Substitutions in a minibinder against a DUF1579 domain-containing protein

The target was a DUF1579 domain-containing protein, possibly represented here by a single domain. Its site consisted mainly of β-strands, where hydrophobic side chains lay among acidic and basic ones, together with adjoining loops. All structures and binding outcomes described here were computed, and none was measured in an assay.

Target sequence: MSAPGDFDFLVGEWEVAHRRRTRFLDPDSDWEEFGATSRCGRLFDGAANIDEMTVPAQGWKGLTLRLRDRATGRWSLYWSSTRSGRLFPPVTGEFMDGRGEFLGDDTHEGRDVRVRFVWSGISRDTARWEQAFSVDGGATWLTNWVMLFTRRPPEVGPASGAAGRDGWVPEPRAV

Starting sequence of the 64-residue minibinder: MSIEIEIELDGDKFSVEVDDKEMRSVNFLDDDEFAAAYFRVGDFSIFVVFDKKKKRLRIKIEEN

Here is the predicted structure of the unmutated complex.
């Protein structure tokens, strides 16, 4: 049994460039761009992680909790934001050849959608995330949100202590 | 010390000053639909995005 760290690349602090359609199901929708920062902490010896995304230009924060199922090795990714205060239905999947694909189901403005997250372009200092929706059971997909991650350089070198962290630690949940 | 970012459009100039010690990171995207760059300069985020299908270049400067 391994303790793989498929998401260990994401641990740390990032500048995040957002590109998001203003209408998620419209292929002719305009896009908006906005900046954010992200801080991701490692949990469960790499079998989990949590991040907080801070979006000052829009006045909200988000979080994503990622949990690895020990029996299957697949990940479930759970999103919430300060605008909703609820967890969205998870997307579930795995990495293959440096590309993570995660699928789930949700509703959007009263319509049933399939949801796809993709993590790709992963290096020490960059990563790409994208979201796509399908309204036809996964036959076609419309990408509606892209995040480009650039690791925040520390003043010199990304040295970390034994805890591997810059002062950010997820708070334990009560029961 | 500050850095001046100046944009000139048809003779009109728009300027901001930023702290040069906070010049940060770029990220690039070049795929079938977009060519884009993102910069952080001081308290500003600068997005340069070319939409290949619409043939539109957008430059957005956002203060955080």
């Amino acid at each position: 049994m391994s303790a793989p760290g498929d998401f260990d690349f994401l641990v740390g602090e990032w500048e995040v460039a957002h590109r998001r359609r203003t209408r998620f199901l419209d292929p002719d929708s305009d896009w908006e761009e906005f900046g954010a920062t992200s801080r991701c902490g490692r949990l469960f010896d790499g079998a989990a992680n949590i991040d907080e995304m801070t979006v000052p230009a829009q006045g909200w924060k988000g979080l994503t909790l990622r949990l690895r199922d020990r029996a299957t090795g697949r990940w479930s990714l759970y999103w919430s934001s300060t605008r909703s205060g609820r967890l969205f239905p998870p997307v579930t999947g795995e990495f293959m050849d440096g590309r993570g694909e995660f699928l789930g189901d949700d509703t959007h403005e009263g319509r049933d959608v399939r949801v796809r997250f993709v993590w790709s372009g992963i290096s020490r200092d960059t990563a790409r995330w994208e979201q796509a929706f399908s309204v036809d059971g996964g036959a076609t997909w419309l990408t509606n949100w892209v995040m480009l991650f650039t690791r925040r350089p520390p003043e010199v070198g990304p040295a970390s202590g034994a805890a591997g962290r810059d002062g950010w630690v997820p708070e334990p949940r009560a029961v | 010390m500050s850095i001046e970012i100046e944009i000139e459009l048809d003779g009109d100039k728009f300027s901001v000053e930023v702290d040069d010690k906070e010049m940060r990171s770029v990220n690039f995207l070049d795929d079938d639909e977009f060519a884009a760059a993102y910069f952080r300069v001081g308290d500003f985020s600068i997005f340069v995005v070319f939409d290949k299908k619409k043939k539109r270049l957008r430059i957005k400067i956002e203060e955080n």

Each variant was made from, and compared with, the best design so far, termed the baseline. Target residues are labelled as such, and all others belong to the binder.

The first variant combined Arg24 to Leu, Tyr38 to Leu and Phe47 to Trp. Arg24 had formed a salt bridge with target Glu15, Tyr38 had rested on target Ala17, and Phe47 had covered target Ala17, Glu33 and Phe34. Predicted affinity decreased. The binder could not be placed reliably, leaving the cause unresolved.

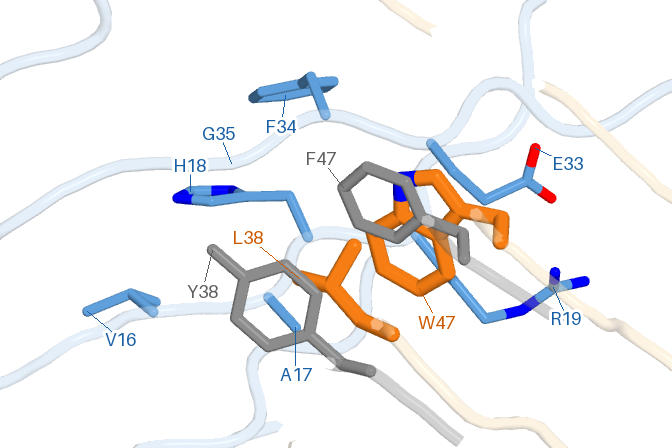
Phe47 to Trp and Tyr38 to Leu near target Ala17, Glu33 and Phe34, with old side chains gray, new ones orange and target residues blue. These views use one predicted model apiece and draw its polar contacts as dashes; a bond that most other predictions lack is treated as absent in the text.

Next came Phe34 to Tyr, Ser45 to His and Glu62 to Leu. Binder Phe34 had lain against target Arg19 and Trp31, and Ser45 had grazed target Gly35. Glu62 had hydrogen-bonded to that glycine's backbone and touched target Phe34 and Ala57. The combination was expected to hurt binding. No dependable arrangement emerged, although losing the Glu62 hydrogen bond may have contributed.

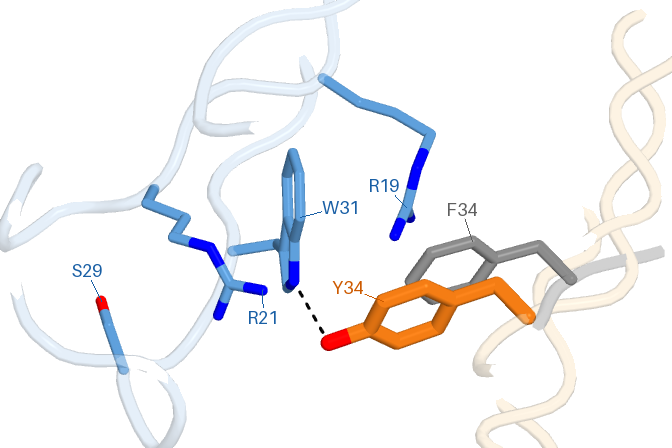
Phe34 to Tyr beside target Arg19 and Trp31.

Phe47 to Ile, Lys60 to Glu, Glu62 to Arg and Asn64 to Glu were tried together. The first three residues had lined target Glu33, Phe34 and Gly35, while Asn64 had brushed target Pro56. Predicted affinity fell sharply. The modelled placement was uncertain, but an acid at position 60 could have repelled target Glu33.

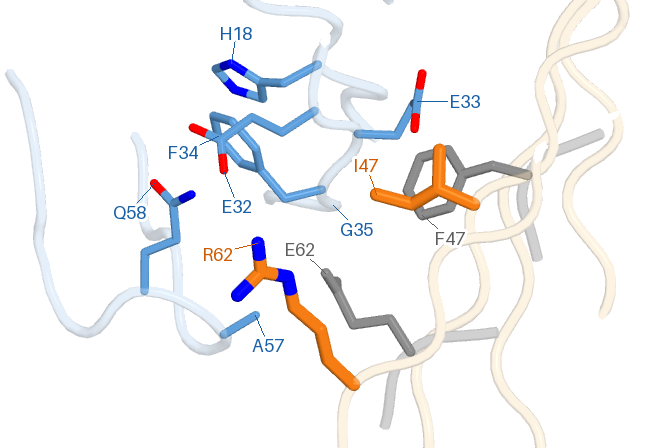
Glu62 to Arg and Phe47 to Ile, superimposed on the baseline pose, near target Glu33, Phe34 and Ala57.

Leu29 to Asp replaced a side chain that had only skimmed target Arg128 and Leu148. Predicted affinity rose, and this variant became the baseline. Asp29 formed salt bridges with target Arg19 and Arg128, suggesting that a carboxylate suited this basic patch. Elsewhere, Lys54 replaced Arg58 in pairing with target Asp30.

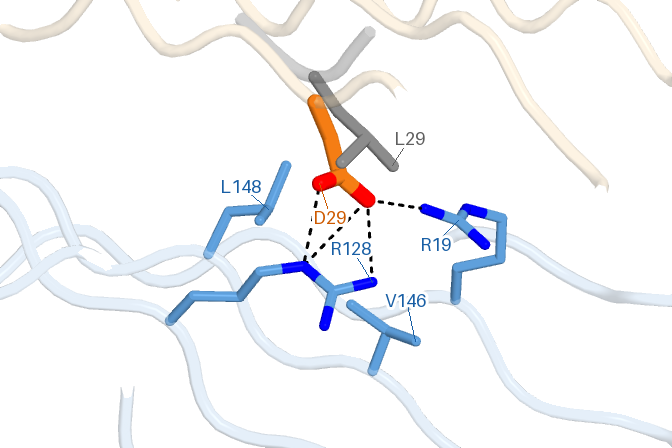
Leu29 to Asp among target Arg19, Arg128 and Leu148.

Phe47 to Tyr was paired with Arg58 to Lys, altering the ring over target Ala17, Glu33 and Phe34 and a salt bridge to target Glu33. Predicted affinity decreased. Lys58 kept the bridge, whereas Tyr47 hydrogen-bonded to the backbone of target Gly35 but left target Ala17. The new bond may not have repaid the cost of accommodating a hydroxyl.

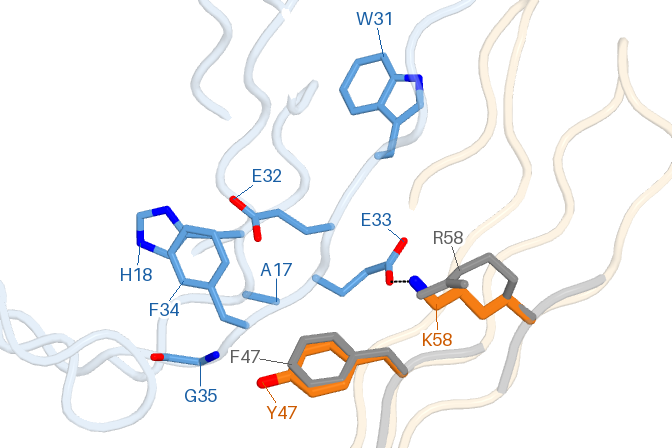
Phe47 to Tyr and Arg58 to Lys near target Ala17, Glu33 and Gly35.

Another variant carried Met23 to Leu, Arg40 to His and Lys53 to Tyr. Met23 had lightly touched target Pro153, while Arg40 and Lys53 had paired with target Glu15 and Asp28, respectively. Predicted affinity fell. Of the new residues, only His40 stayed in contact, and the loss of both salt bridges was the likely cause.

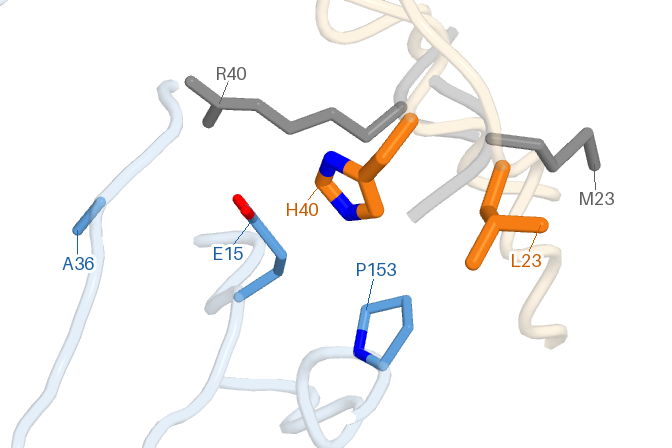
Arg40 to His and Met23 to Leu with target Glu15 and Pro153.

Asp19 to Asn accompanied Asn27 to Arg. Asp19 had lacked a stable partner, whereas Asn27 had touched target Leu148 and hydrogen-bonded to target Phe149 and Thr150. Predicted affinity increased, and both were retained. Arg27 lay across target Thr126 and Leu148 and bonded to the backbones of target Ala127 and Phe149. Its longer reach probably helped, though it was not tested alone.

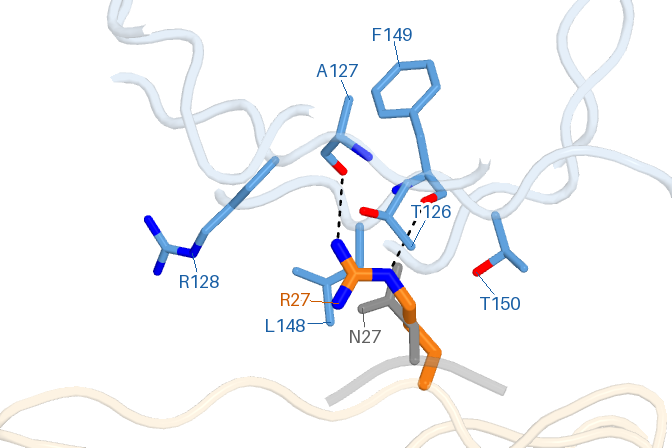
Asn27 to Arg beside target Thr126, Ala127, Leu148 and Phe149.

Ser25 to Arg, Phe34 to Trp, Ala37 to Val and Arg58 to Lys followed. In the baseline, Ser25 and Ala37 had made no lasting contact, Phe34 had met target Arg19 and Trp31, and Arg58 had paired with target Glu33. The set was expected to help binding and was carried forward. Arg25 formed a salt bridge with target Glu15, lay on target Thr150 and bonded to the backbone of target Arg151, while the larger Trp34 ring also reached target Val146. Lys58 kept its bridge and bonded to the backbone of target Trp31. These gains plausibly outweighed the loss of salt bridges from Asp29 to target Arg19 and from Asp31 to target Arg128.

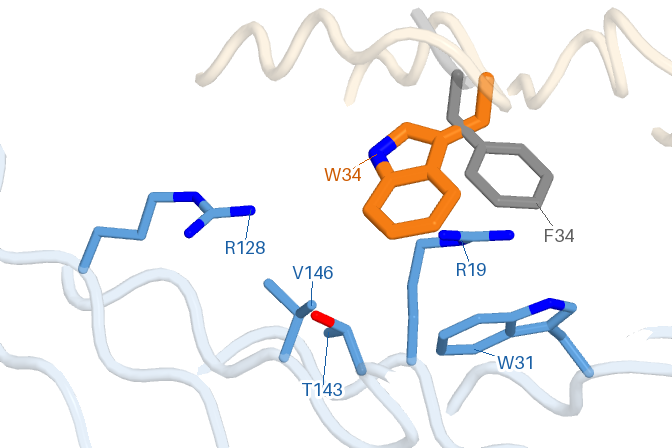
Phe34 to Trp among target Arg19, Trp31 and Val146.

Glu4 to Asp, Phe14 to Leu and Ser45 to Asn changed residues with no persistent target contact. Predicted affinity rose, so all three entered the baseline. Asn45 grazed target Gly35 and Lys58 settled against target Glu33, but these small shifts did not clearly explain the gain.

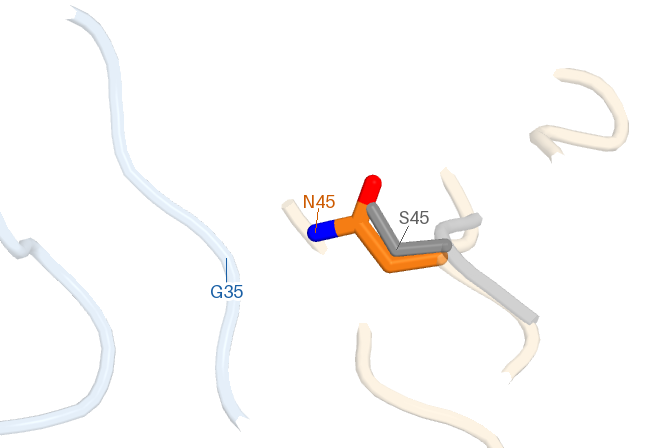
Ser45 to Asn near target Gly35.

Arg27 to Gln and Trp34 to Tyr were combined with Ala35 to Leu and Ile46 to Val. Arg27 had engaged target Thr126, Leu148 and Phe149, and Trp34 had covered target Arg19, Trp31 and Val146; the other two had no regular partners. Predicted affinity decreased. Gln27 preserved the arginine's contacts, while Tyr34 hydrogen-bonded to target Trp31 but lost target Val146, so the smaller ring may have been responsible.

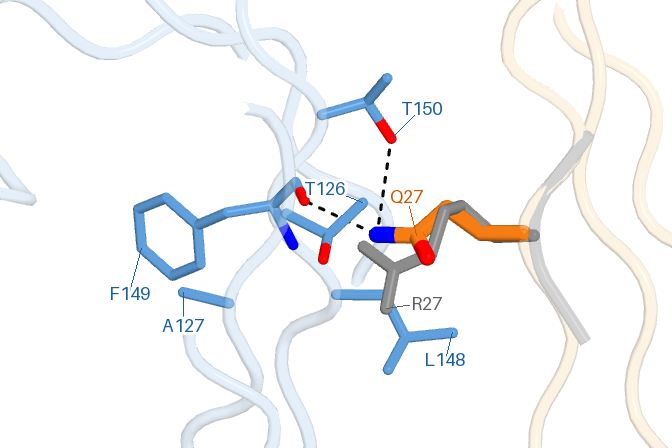
Arg27 to Gln beside target Thr126, Leu148, Phe149 and Thr150.

A related variant comprised Val26 to Lys, Arg27 to Leu, Trp34 to Tyr and Ala35 to Leu, altering the same two contact residues and two that had not engaged the target. A large fall in predicted affinity resulted. Leu27 retained only target Leu148, Tyr34 retained only target Arg19, and Arg25 lost its salt bridge and hydrogen bond. Leucine's inability to hydrogen-bond through its side chain may have loosened this region.

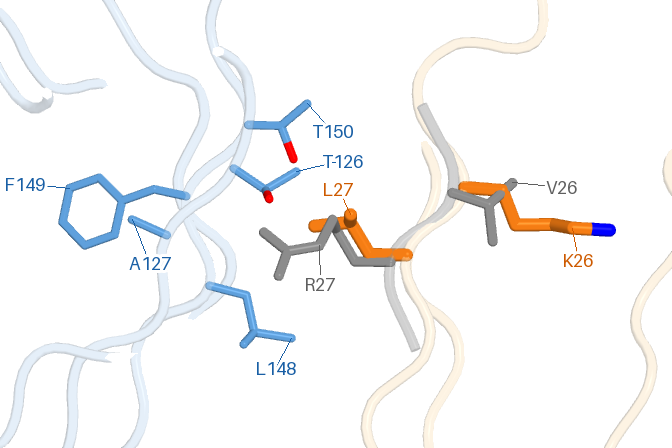
Arg27 to Leu and Val26 to Lys near target Thr126, Leu148 and Phe149.

Arg25 to Leu, made alone, replaced the residue spanning target Glu15, Thr150 and Arg151. Predicted affinity decreased steeply. Leu25 merely rested against target Glu15, implying that this position depended on arginine's charge, reach and hydrogen bonding.

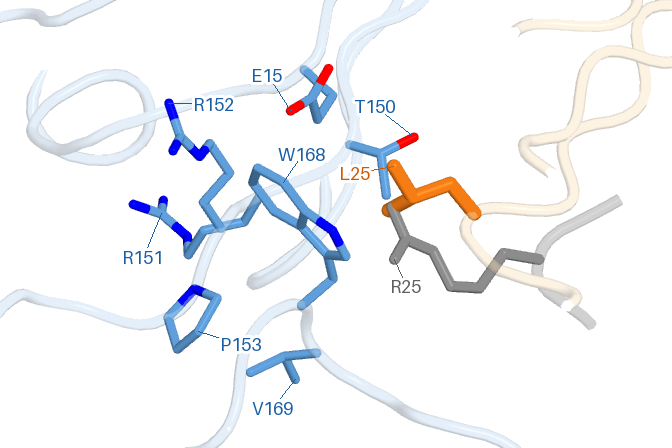
Arg25 to Leu among target Glu15, Thr150 and Arg151.

Asp29 to Phe exchanged the residue that had paired with target Arg128 and touched target Leu148. This was expected to hurt binding greatly. Phe29 contacted both but could form no salt bridge, and Arg25 lost its backbone bond. As with the original leucine, hydrophobic bulk appeared a poor substitute for negative charge.

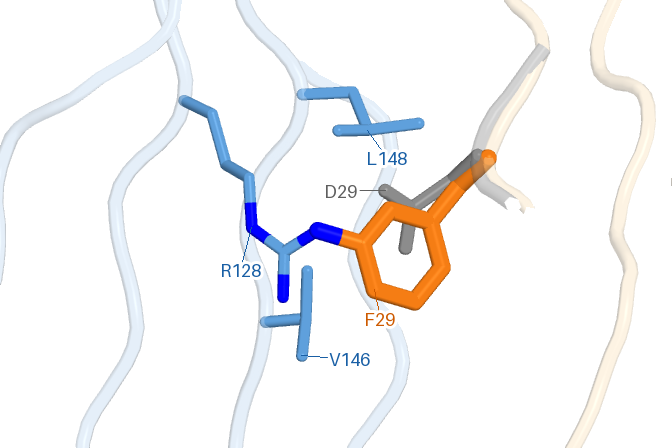
Asp29 to Phe beside target Arg128 and Leu148.

Asp29 to Phe was also tried with Arg24 to Lys, Arg27 to Phe and Glu62 to Gln. Arg24 had by then no stable partner, Asp29 had paired with target Arg128, and Arg27 and Glu62 had bonded to the backbones of target Phe149 and Gly35, respectively. Predicted affinity fell markedly. Phe27, Phe29 and Gln62 still touched the target, but those polar links vanished, probably accounting for much of the decline.

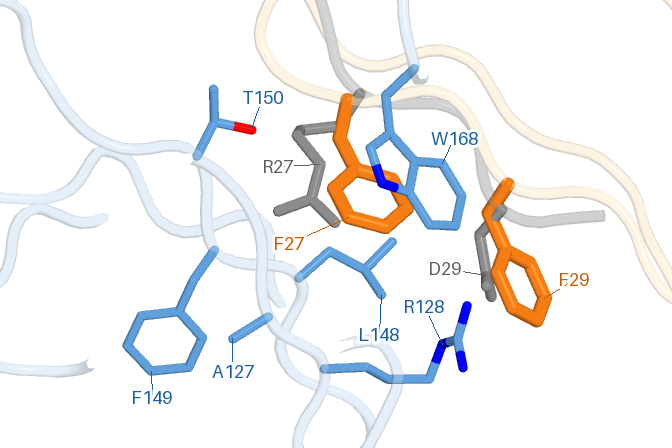
Arg27 to Phe and Asp29 to Phe near target Arg128, Leu148 and Phe149, with the baseline superimposed on the variant's pose.

A further variant joined Arg25 to Thr, Arg27 to Gln, Phe47 to Tyr and Lys60 to Arg. Between them, the arginines had engaged target Glu15, Thr126 and the strand around Phe149, while Phe47 and Lys60 had both met target Glu33. Predicted affinity decreased substantially. Gln27, Tyr47 and Arg60 preserved most contacts, but Thr25 touched only target Thr150. Given the earlier leucine result at position 25, losing Arg25 was the likeliest cause.

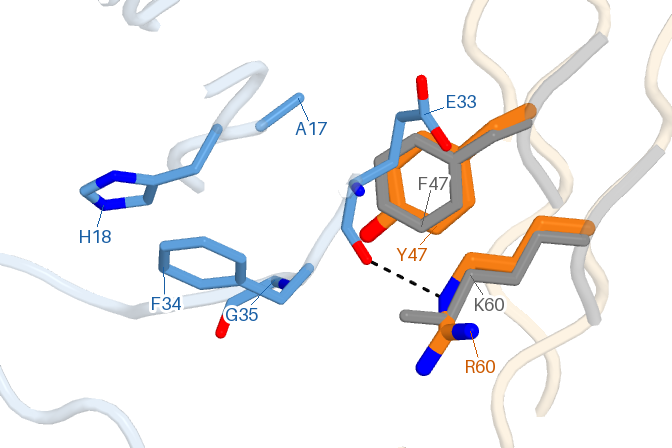
Phe47 to Tyr and Lys60 to Arg near target Ala17, Glu33 and Gly35.

Phe47 to Asn was coupled with Lys54 to Ser. Phe47 had covered target Ala17, Glu33 and Phe34, while Lys54 had paired with target Asp30 and bonded to the backbone of target Asp28. Predicted affinity fell far below the baseline. No trustworthy complex was obtained, though the short polar replacements presumably supplied neither the packing nor the charge.

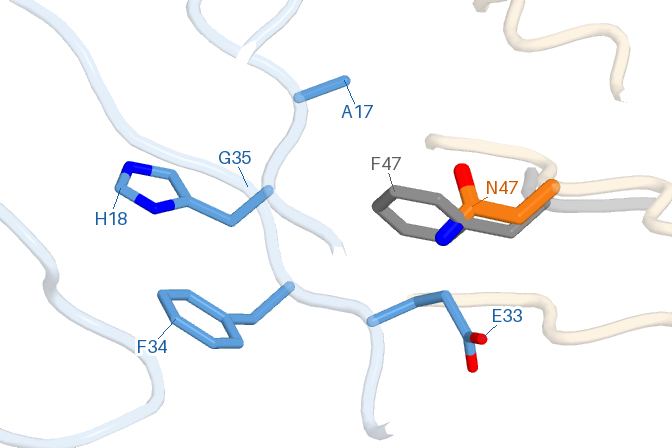
Phe47 to Asn, superimposed on the baseline pose, near target Ala17, Glu33 and Phe34.

The best design overall was therefore the baseline completed by Asp4, Leu14 and Asn45, which also carried Asn19, Arg25, Arg27, Asp29, Trp34, Val37 and Lys58. Its interface was modelled with confidence, and its predicted affinity far exceeded that of the start.

Final sequence: MSIDIEIELDGDKLSVEVNDKEMRRVRFDDDDEWAAVYFRVGDFNIFVVFDKKKKRLKIKIEEN

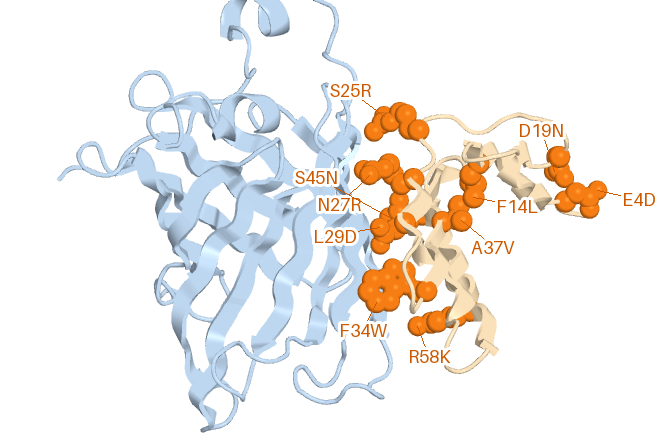
The whole final complex, with the target pale blue, the binder pale orange and side chains that differ from the start as orange spheres.

Taken together, the predictions favored a binder that matched the target's local charges around aromatic packing. Single substitutions gave the clearest support to a long basic side chain at position 25, facing target Glu15, and a small acid at 29, facing target Arg128. Less directly, combined substitutions favored arginine at 27 for backbone hydrogen bonding, tryptophan at 34 over target Arg19, Trp31 and Val146, and phenylalanine at 47 over target Ala17, Glu33 and Phe34. The preferred design also kept basic residues at 40, 54, 58 and 60 beside target acids, and Glu62 bonded to the backbone of target Gly35. The predictions disfavored trading salt bridges or backbone hydrogen bonds for hydrophobic bulk, and no variant that replaced Phe47 was expected to improve binding.